The binder covers a patch of an HMA domain-containing protein from Bacteroidales where two helical segments meet their neighbouring loops. Glycines, cysteines and a phenylalanine make up much of this surface, accompanied by several lysines and an arginine.

Target sequence: MERTFKTNAKCAGCVAKIGEKLNHTPGITEWSIDLTNPNRTLLINSSLTDNEIITLVSEAGFKAEKLA

The starting design is a helical minibinder of 85 residues: GEEEIIKKIKEILEKAEEEKAEEGVKLVEKADDETLEEFEKELYKAKDEVVKKIDDPKKMQIINDIFDKIEDKVKERIKKAKESS

Modelled complex:
């Protein structure tokens, strides 16, 4: 099931930094960040928990908050 | 002008010092109401340039915190400018 997170990624370089972290993480099938959405929504298909995903974004220097 | 303000904000972001956030917010106060939306676009470009250079996640977090405060001020000014028109 796809999950969505609000992020503070506001630019292409921000997305790239988060992507570097996600792309090197086993268990993430696919992801995208929509910069045109006010929430800068991370859409992610993964076997990881919500907290694990939030931690990965934090390790890239950004913030994520689960959306419904 | 706007170019000098953006250059100074970019320098503040590159230093990644949380105590400099207020300086960045004060610089936003100097921007013209008439060009705020264009100013915001240039500000995002400046962040993009800084973010691409930084590999340290702790610095990145500080830069993001500083930028969020600066952008909050820009959005506040844009909202006030629209209410006045």
């Amino acid at each position: 099931m796809e999950r969505t997170f609000k992020t503070n990624a506001k630019c292409a370089g921000c997305v790239a930094k988060i992507g570097e972290k996600l792309n090197h993480t086993p268990g993430i099938t696919e992801w995208s960040i929509d910069l045109t959405n006010p929430n800068r929504t991370l859409l992610i298909n993964s076997s990881l928990t919500d907290n694990e995903i939030i931690t990965l974004v934090s390790e890239a220097g950004f913030k994520a908050e689960k959306l419904a | 002008g706007e170019e000098e303000i953006i250059k100074k904000i970019k320098e503040i972001l590159e230093k990644a010092e949380e105590e400099k956030a207020e300086e960045g917010v004060k610089l936003v106060e100097k921007a013209d109401d008439e060009t705020l939306e264009e100013f915001e676009k240039e500000l995002y470009k400046a962040k993009d340039e800084v973010v691409k250079k930084i590999d340290d996640p702790k610095k990145m977090q500080i830069i993001n915190d500083i930028f969020d405060k600066i952008e909050d001020k820009v959005k506040e000014r844009i909202k006030k400018a629209k209410e006045s028109s």

All structures and binding effects described here are computed predictions and do not represent experimental measurements.

In the starting complex, binder helix 3 lies against target K10, C11, G13 and C14, the following loop meets target K17, and helix 4 runs past target G61, F62 and K63 towards K10. Each design is made from, and compared with, the best one so far, called the reference. Substitutions are carried forward only when their design becomes the reference.

The first design combines K47L, D48Y and K52Q in helix 3 and comes out level with the start in the prediction. L47 rests on target K10 and C11, which the lysine only grazes. Y48 spreads over target C11, A12 and G13 but gives up the aspartate's hydrogen bond to the G13 backbone, while Q52 largely withdraws from that glycine. Binder E71 gains a salt bridge to target R40. Gains and losses may cancel, and the start remains the reference.

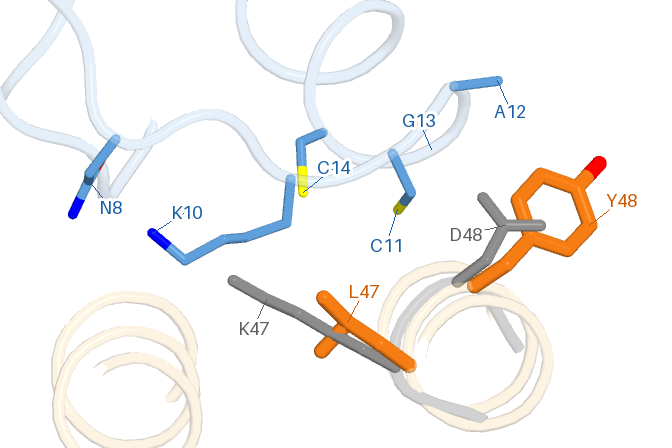
D48Y and K47L, with old side chains in gray, new ones in orange, and target N8, K10 and C11 to C14 in blue. Throughout, dashed lines are the polar contacts of just the one model drawn; some don't hold up in repeat predictions, and the text doesn't count them.

With Y44D and V51H in helix 3 and D68Y in helix 4, the binder is predicted to bind far worse. In the reference, Y44 lies against target K10, D68 pairs with that lysine's charge, and V51 covers target G13 and C14. The variant cannot be placed reliably, so disrupted support for the lysine and crowding by the histidine are only possible explanations.

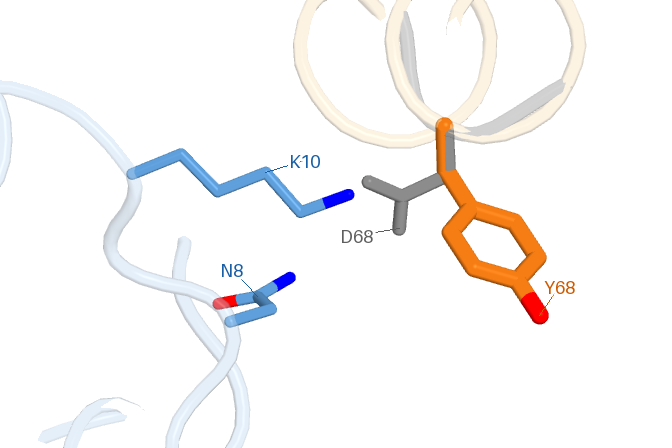
D68Y near target N8 and K10, with the variant overlaid on the reference pose.

Y44Q and V51E, together with Q61Y in helix 4, are predicted to impair binding severely. No dependable binding geometry emerges. The substitutions remove the ring beside target K10, put a charge where valine meets target G13 and C14, and enlarge the residue facing target G61. Burying a carboxylate is usually costly, but any of the three could be responsible.

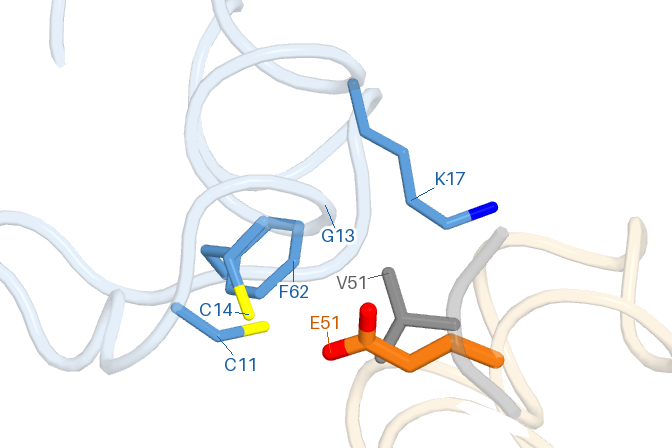
V51E beside target C11, G13, C14, K17 and F62.

M60L, alone in helix 4, is predicted to be harmless but offers no gain. Leucine preserves the methionine's packing against target K17 and G61 while losing that against F62. A hydrophobic residue of similar size therefore seems sufficient here, although the reference keeps methionine.

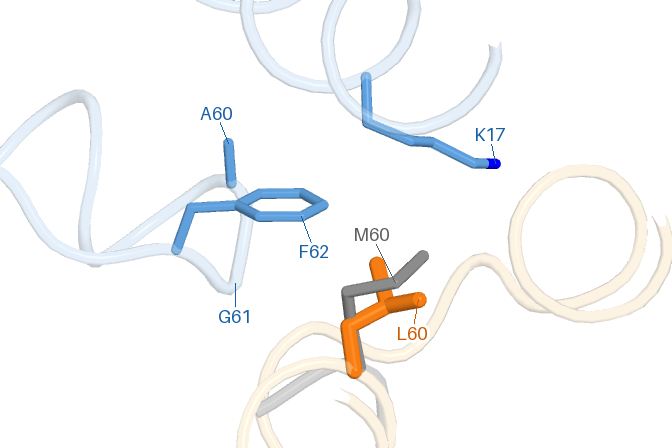
M60L among target K17, A60, G61 and F62.

The design carrying K47H, I54T and Q61A is superior by the score and becomes the reference. In helix 3, H47 settles against target K10, replacing a lysine that hardly reaches it with a mostly neutral ring. Loop residue T54 keeps the backbone hydrogen bond to target K17, and A61 touches target G61 as glutamine does. The bridge from binder E71 to target R40 also appears. Since the first design gains similar contacts without benefit, these alone do not explain the improvement.

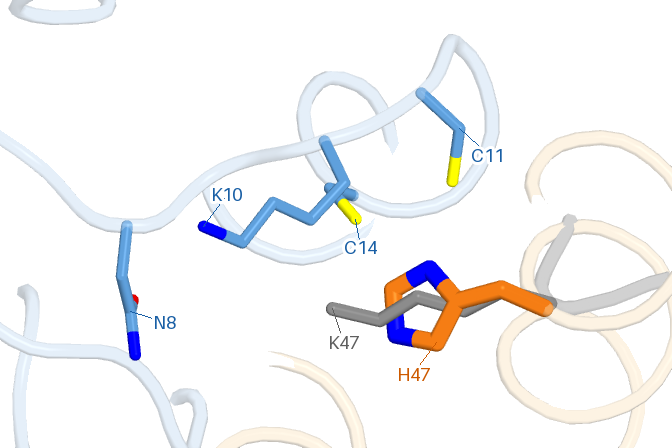
K47H beside target N8, K10, C11 and C14.

Introducing K52W in helix 3 with M60W and F67Q in helix 4 is predicted to be very harmful. In the reference, K52 lies on target G13, M60 fits among target K17, G61 and F62, and F67 meets target K10. The tryptophans may be too bulky for these sites, but the modelled placement is too uncertain to show this.

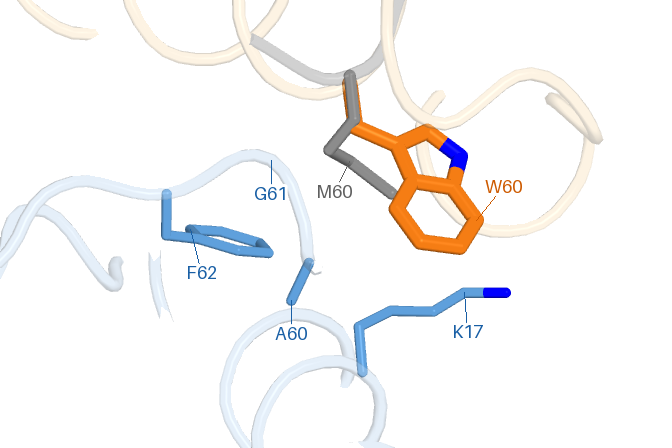
M60W near target K17, A60, G61 and F62, with the variant overlaid on the reference pose.

N64M in helix 4 leaves predicted binding about the same. Asparagine hydrogen-bonds to the backbone of target G61 and touches F62, whereas methionine loses the bond and extends across target N8, K10, C14 and F62. Broader packing appears to compensate for the polar interaction, and N64 stays in the reference.

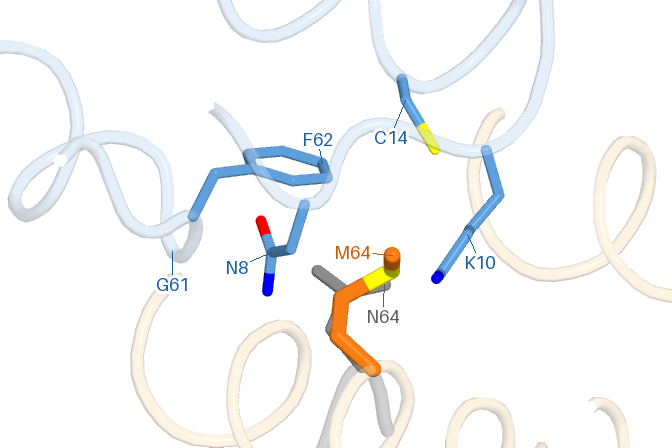
N64M among target N8, K10, C14, G61 and F62.

E29D in helix 2 is neutral by the score and is not retained. Neither residue makes lasting contact with the target, and the shorter side chain carries the same charge.

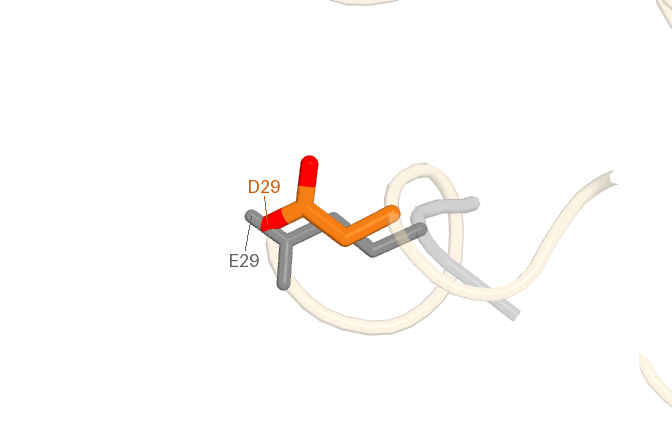
E29D, with no target residue near enough to draw.

Y44E, M60I and A61S together come out behind in the prediction. I60 and S61 keep the target partners of the residues they replace. E44, however, loses both the tyrosine's packing against target K10 and the hydrogen bond it makes to target R40 in this reference. Binder V51 also leaves target G13, and E71 parts from target R40. Loss of the tyrosine is the likeliest cause, suggesting that a complementary charge cannot stand in for its ring.

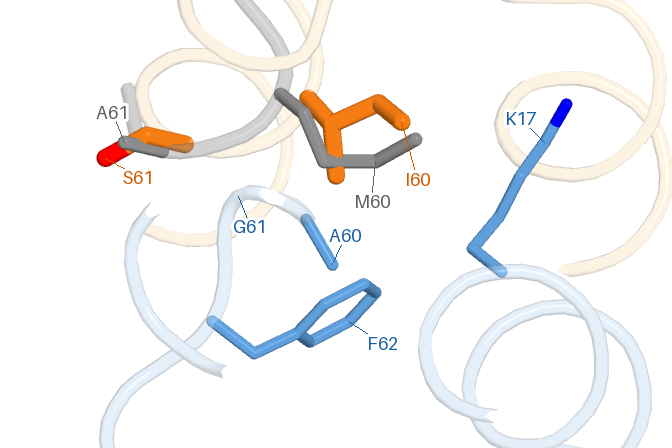
M60I and A61S facing target K17, A60, G61 and F62.

F67M in helix 4 is predicted to improve binding, and this design becomes the reference. Both side chains lie against target K10, but binder D68 now also packs against target N8. Flexible methionine may let this region settle more closely than a rigid ring allows. The change also brings binder K75 near target R40, a potentially repulsive pairing of positive charges.

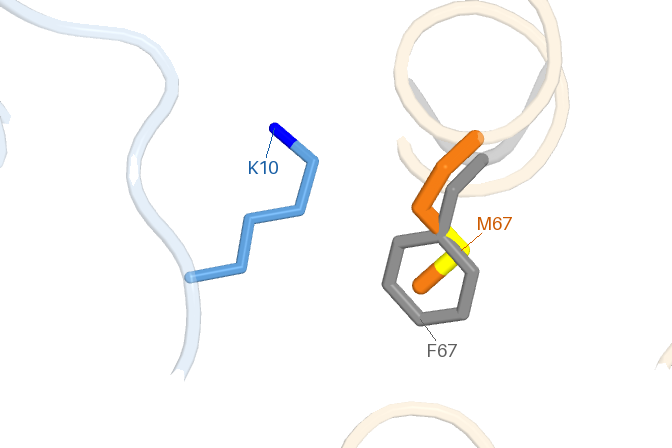
F67M beside target K10.

A design with D48E, V51N and A61D is far inferior by the score. E48 still touches target C11 but loses the hydrogen bond to the G13 backbone. N51 turns from target G13 and C14 to hydrogen-bond with K17, and D61 forms a salt bridge with target K63. Meanwhile, binder K52 loses target G13, and both D55 and M60 lose target K17. The new polar contacts apparently fail to repay the disturbed fit around the glycine and lysine.

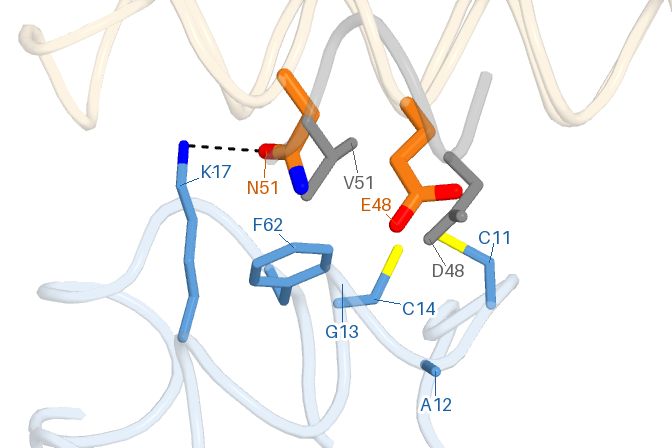
V51N and D48E near target C11 to C14, K17 and F62.

T54V in the loop, with E83A and S84N at the end of helix 4, makes no appreciable difference to the prediction, and the reference stands. Position 54 bonds to target K17 through its backbone, which valine does just as threonine and isoleucine do. The other two positions have no stable target contact before or after.

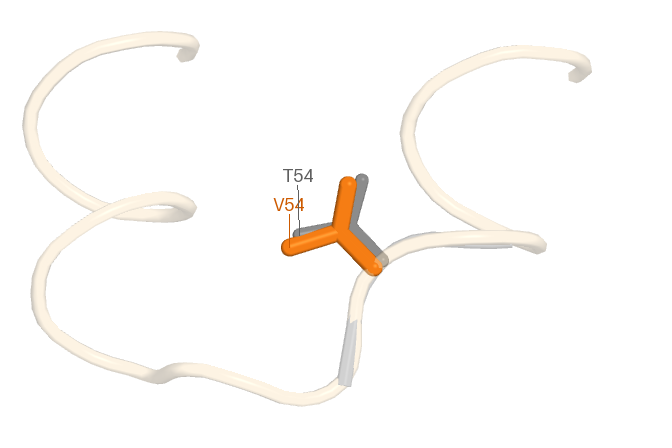
T54V, with no target residue within drawing range.

The combination of D55K, A61L and D68E is predicted to bind much worse. Reversing the charge at loop position 55 removes the salt bridge to target K17. D68 engages target N8 by hydrogen bonding and packing and pairs with target K10 and K63, while the longer E68 merely brushes K10. L61 reaches beyond target G61 to F62 and K63, but binder Y44 slips off target K10. The lost charge pairs plausibly outweigh the added packing.

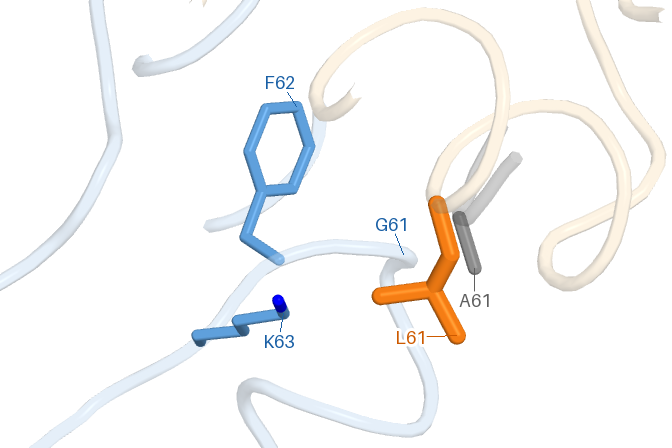
A61L facing target G61, F62 and K63.

D33E in a loop, with K73R and K75L in helix 4, is predicted to be helpful, and all three pass into the new reference. None of the new residues holds a steady contact with the target. Leucine does, however, remove the positive charge that K75 places near target R40. Relief of that repulsion is a reasonable explanation, although K75L is not tested alone.

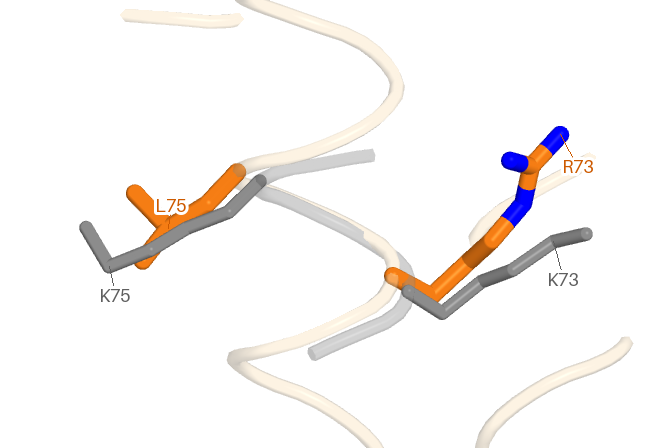
K75L and K73R, with no target residue close enough to show.

E34K in a loop, with K79A and S84N in helix 4, comes out about even in the prediction and is not carried forward. These positions lack persistent target contacts in either design, consistent with their tolerance of altered charge.

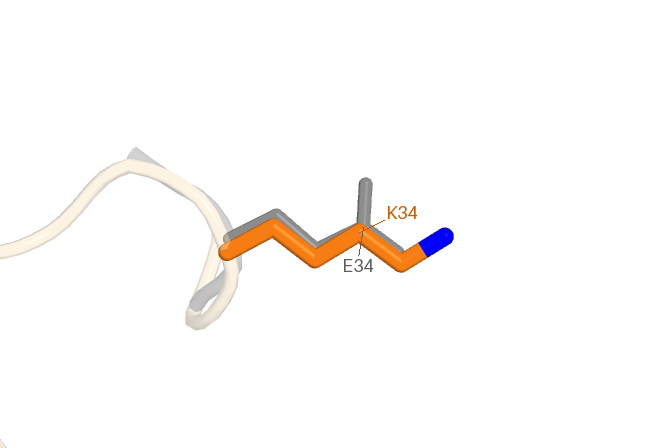
E34K, with no target residue near enough to draw.

L27I in helix 2 is predicted to impair binding. Neither residue steadily touches the target, so the contacts do not explain the result. Isoleucine branches closer to the backbone and might disturb the binder's own helix or packing.

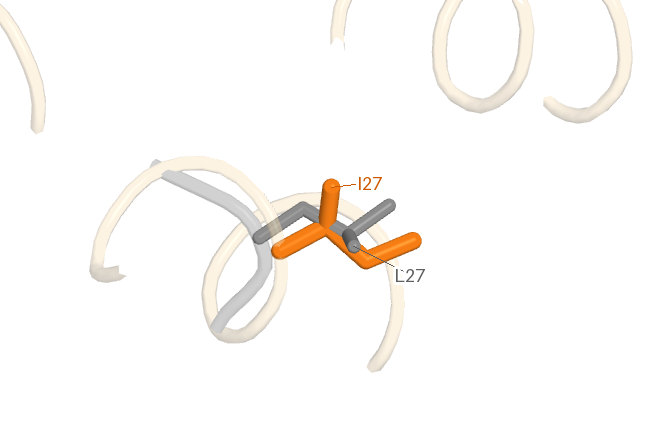
L27I, with no target residue within drawing range.

A61Y, N64F and D65E, all in helix 4, put the design far behind in the prediction. Y61 extends from target G61 to F62 and K63, and E65 preserves the salt bridge to K63. F64 still touches target F62 but cannot hydrogen-bond to the G61 backbone. Binder V51 and P57 gain contacts with target K17 and E59, respectively, while D48 loses target C11 and G13 and Y44 loses its bond to target R40. The two rings may tilt the binder, loosening helix 3.

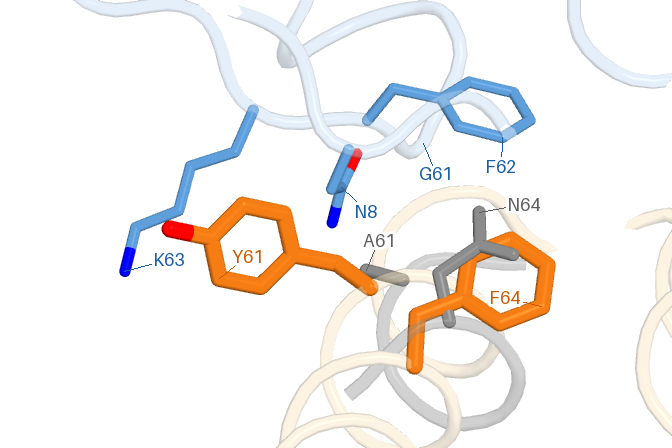
A61Y and N64F near target N8, G61, F62 and K63.

P57L, M60L and E71Y, also in helix 4, are predicted to be strongly harmful. L57 rests on target A60, where proline only skims E59 and G61, and binder V51 gains target K17. L60 retains the methionine's partners. Y71 packs against target K10 and hydrogen-bonds to R40, but forfeits the glutamate's salt bridges to both. Because M60L alone is neutral in an earlier background, the lost charge or the replaced proline is the more probable cause.

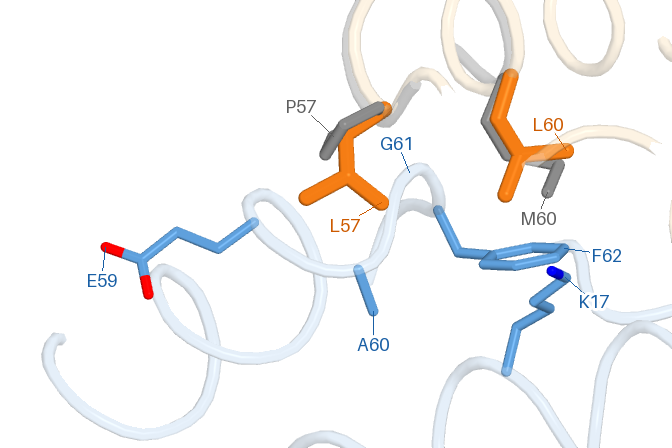
M60L and P57L beside target K17 and E59 to F62.

The best design overall carries D33E, K47H, I54T, Q61A, F67M, K73R and K75L. It is predicted to bind far better than the start, and its interface is modelled with confidence.

Final sequence: GEEEIIKKIKEILEKAEEEKAEEGVKLVEKADEETLEEFEKELYKAHDEVVKKTDDPKKMAIINDIMDKIEDRVLERIKKAKESS

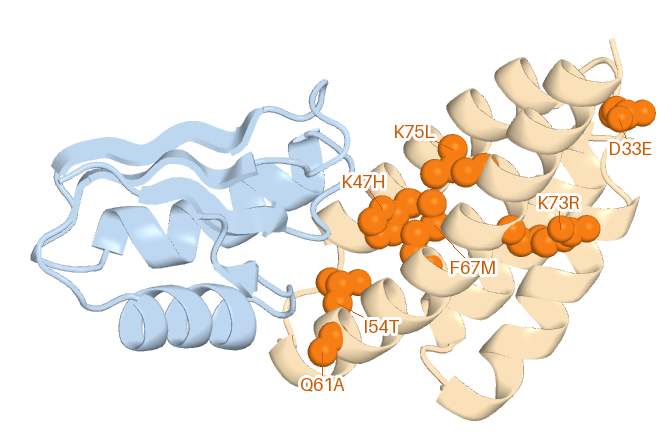
The final complex, with the target pale blue, the binder pale orange, and side chains that differ from the start as orange spheres.

The predictions favor a binder that meets this target's positive charges with well-placed acids: D55 for target K17, D65 for target K63, D68 for target K10, and E71 for target K10 and R40. Target K10 also offers a nonpolar stem, and the best design packs against this lysine with the rings of Y44 and H47 and a flexible M67, the only improvement isolated by a single substitution. Position 75, near target R40, appears better without a positive charge.

Where target glycines expose the backbone, the favored residues are compact: D48 for its hydrogen bond and V51 for nonpolar packing at target G13, and A61 and N64 at target G61. Position 64 also accepts methionine, position 60 suits methionine or leucine, and position 54 tolerates several side chains, presumably because it binds through its backbone. The predictions disfavor combinations that put bulky rings at 60, 61 or 64, make 51 polar, remove Y44 or break the salt bridges. Added contacts do not reliably make up for such losses, and even a conservative change away from the interface, such as L27I, can lower predicted binding.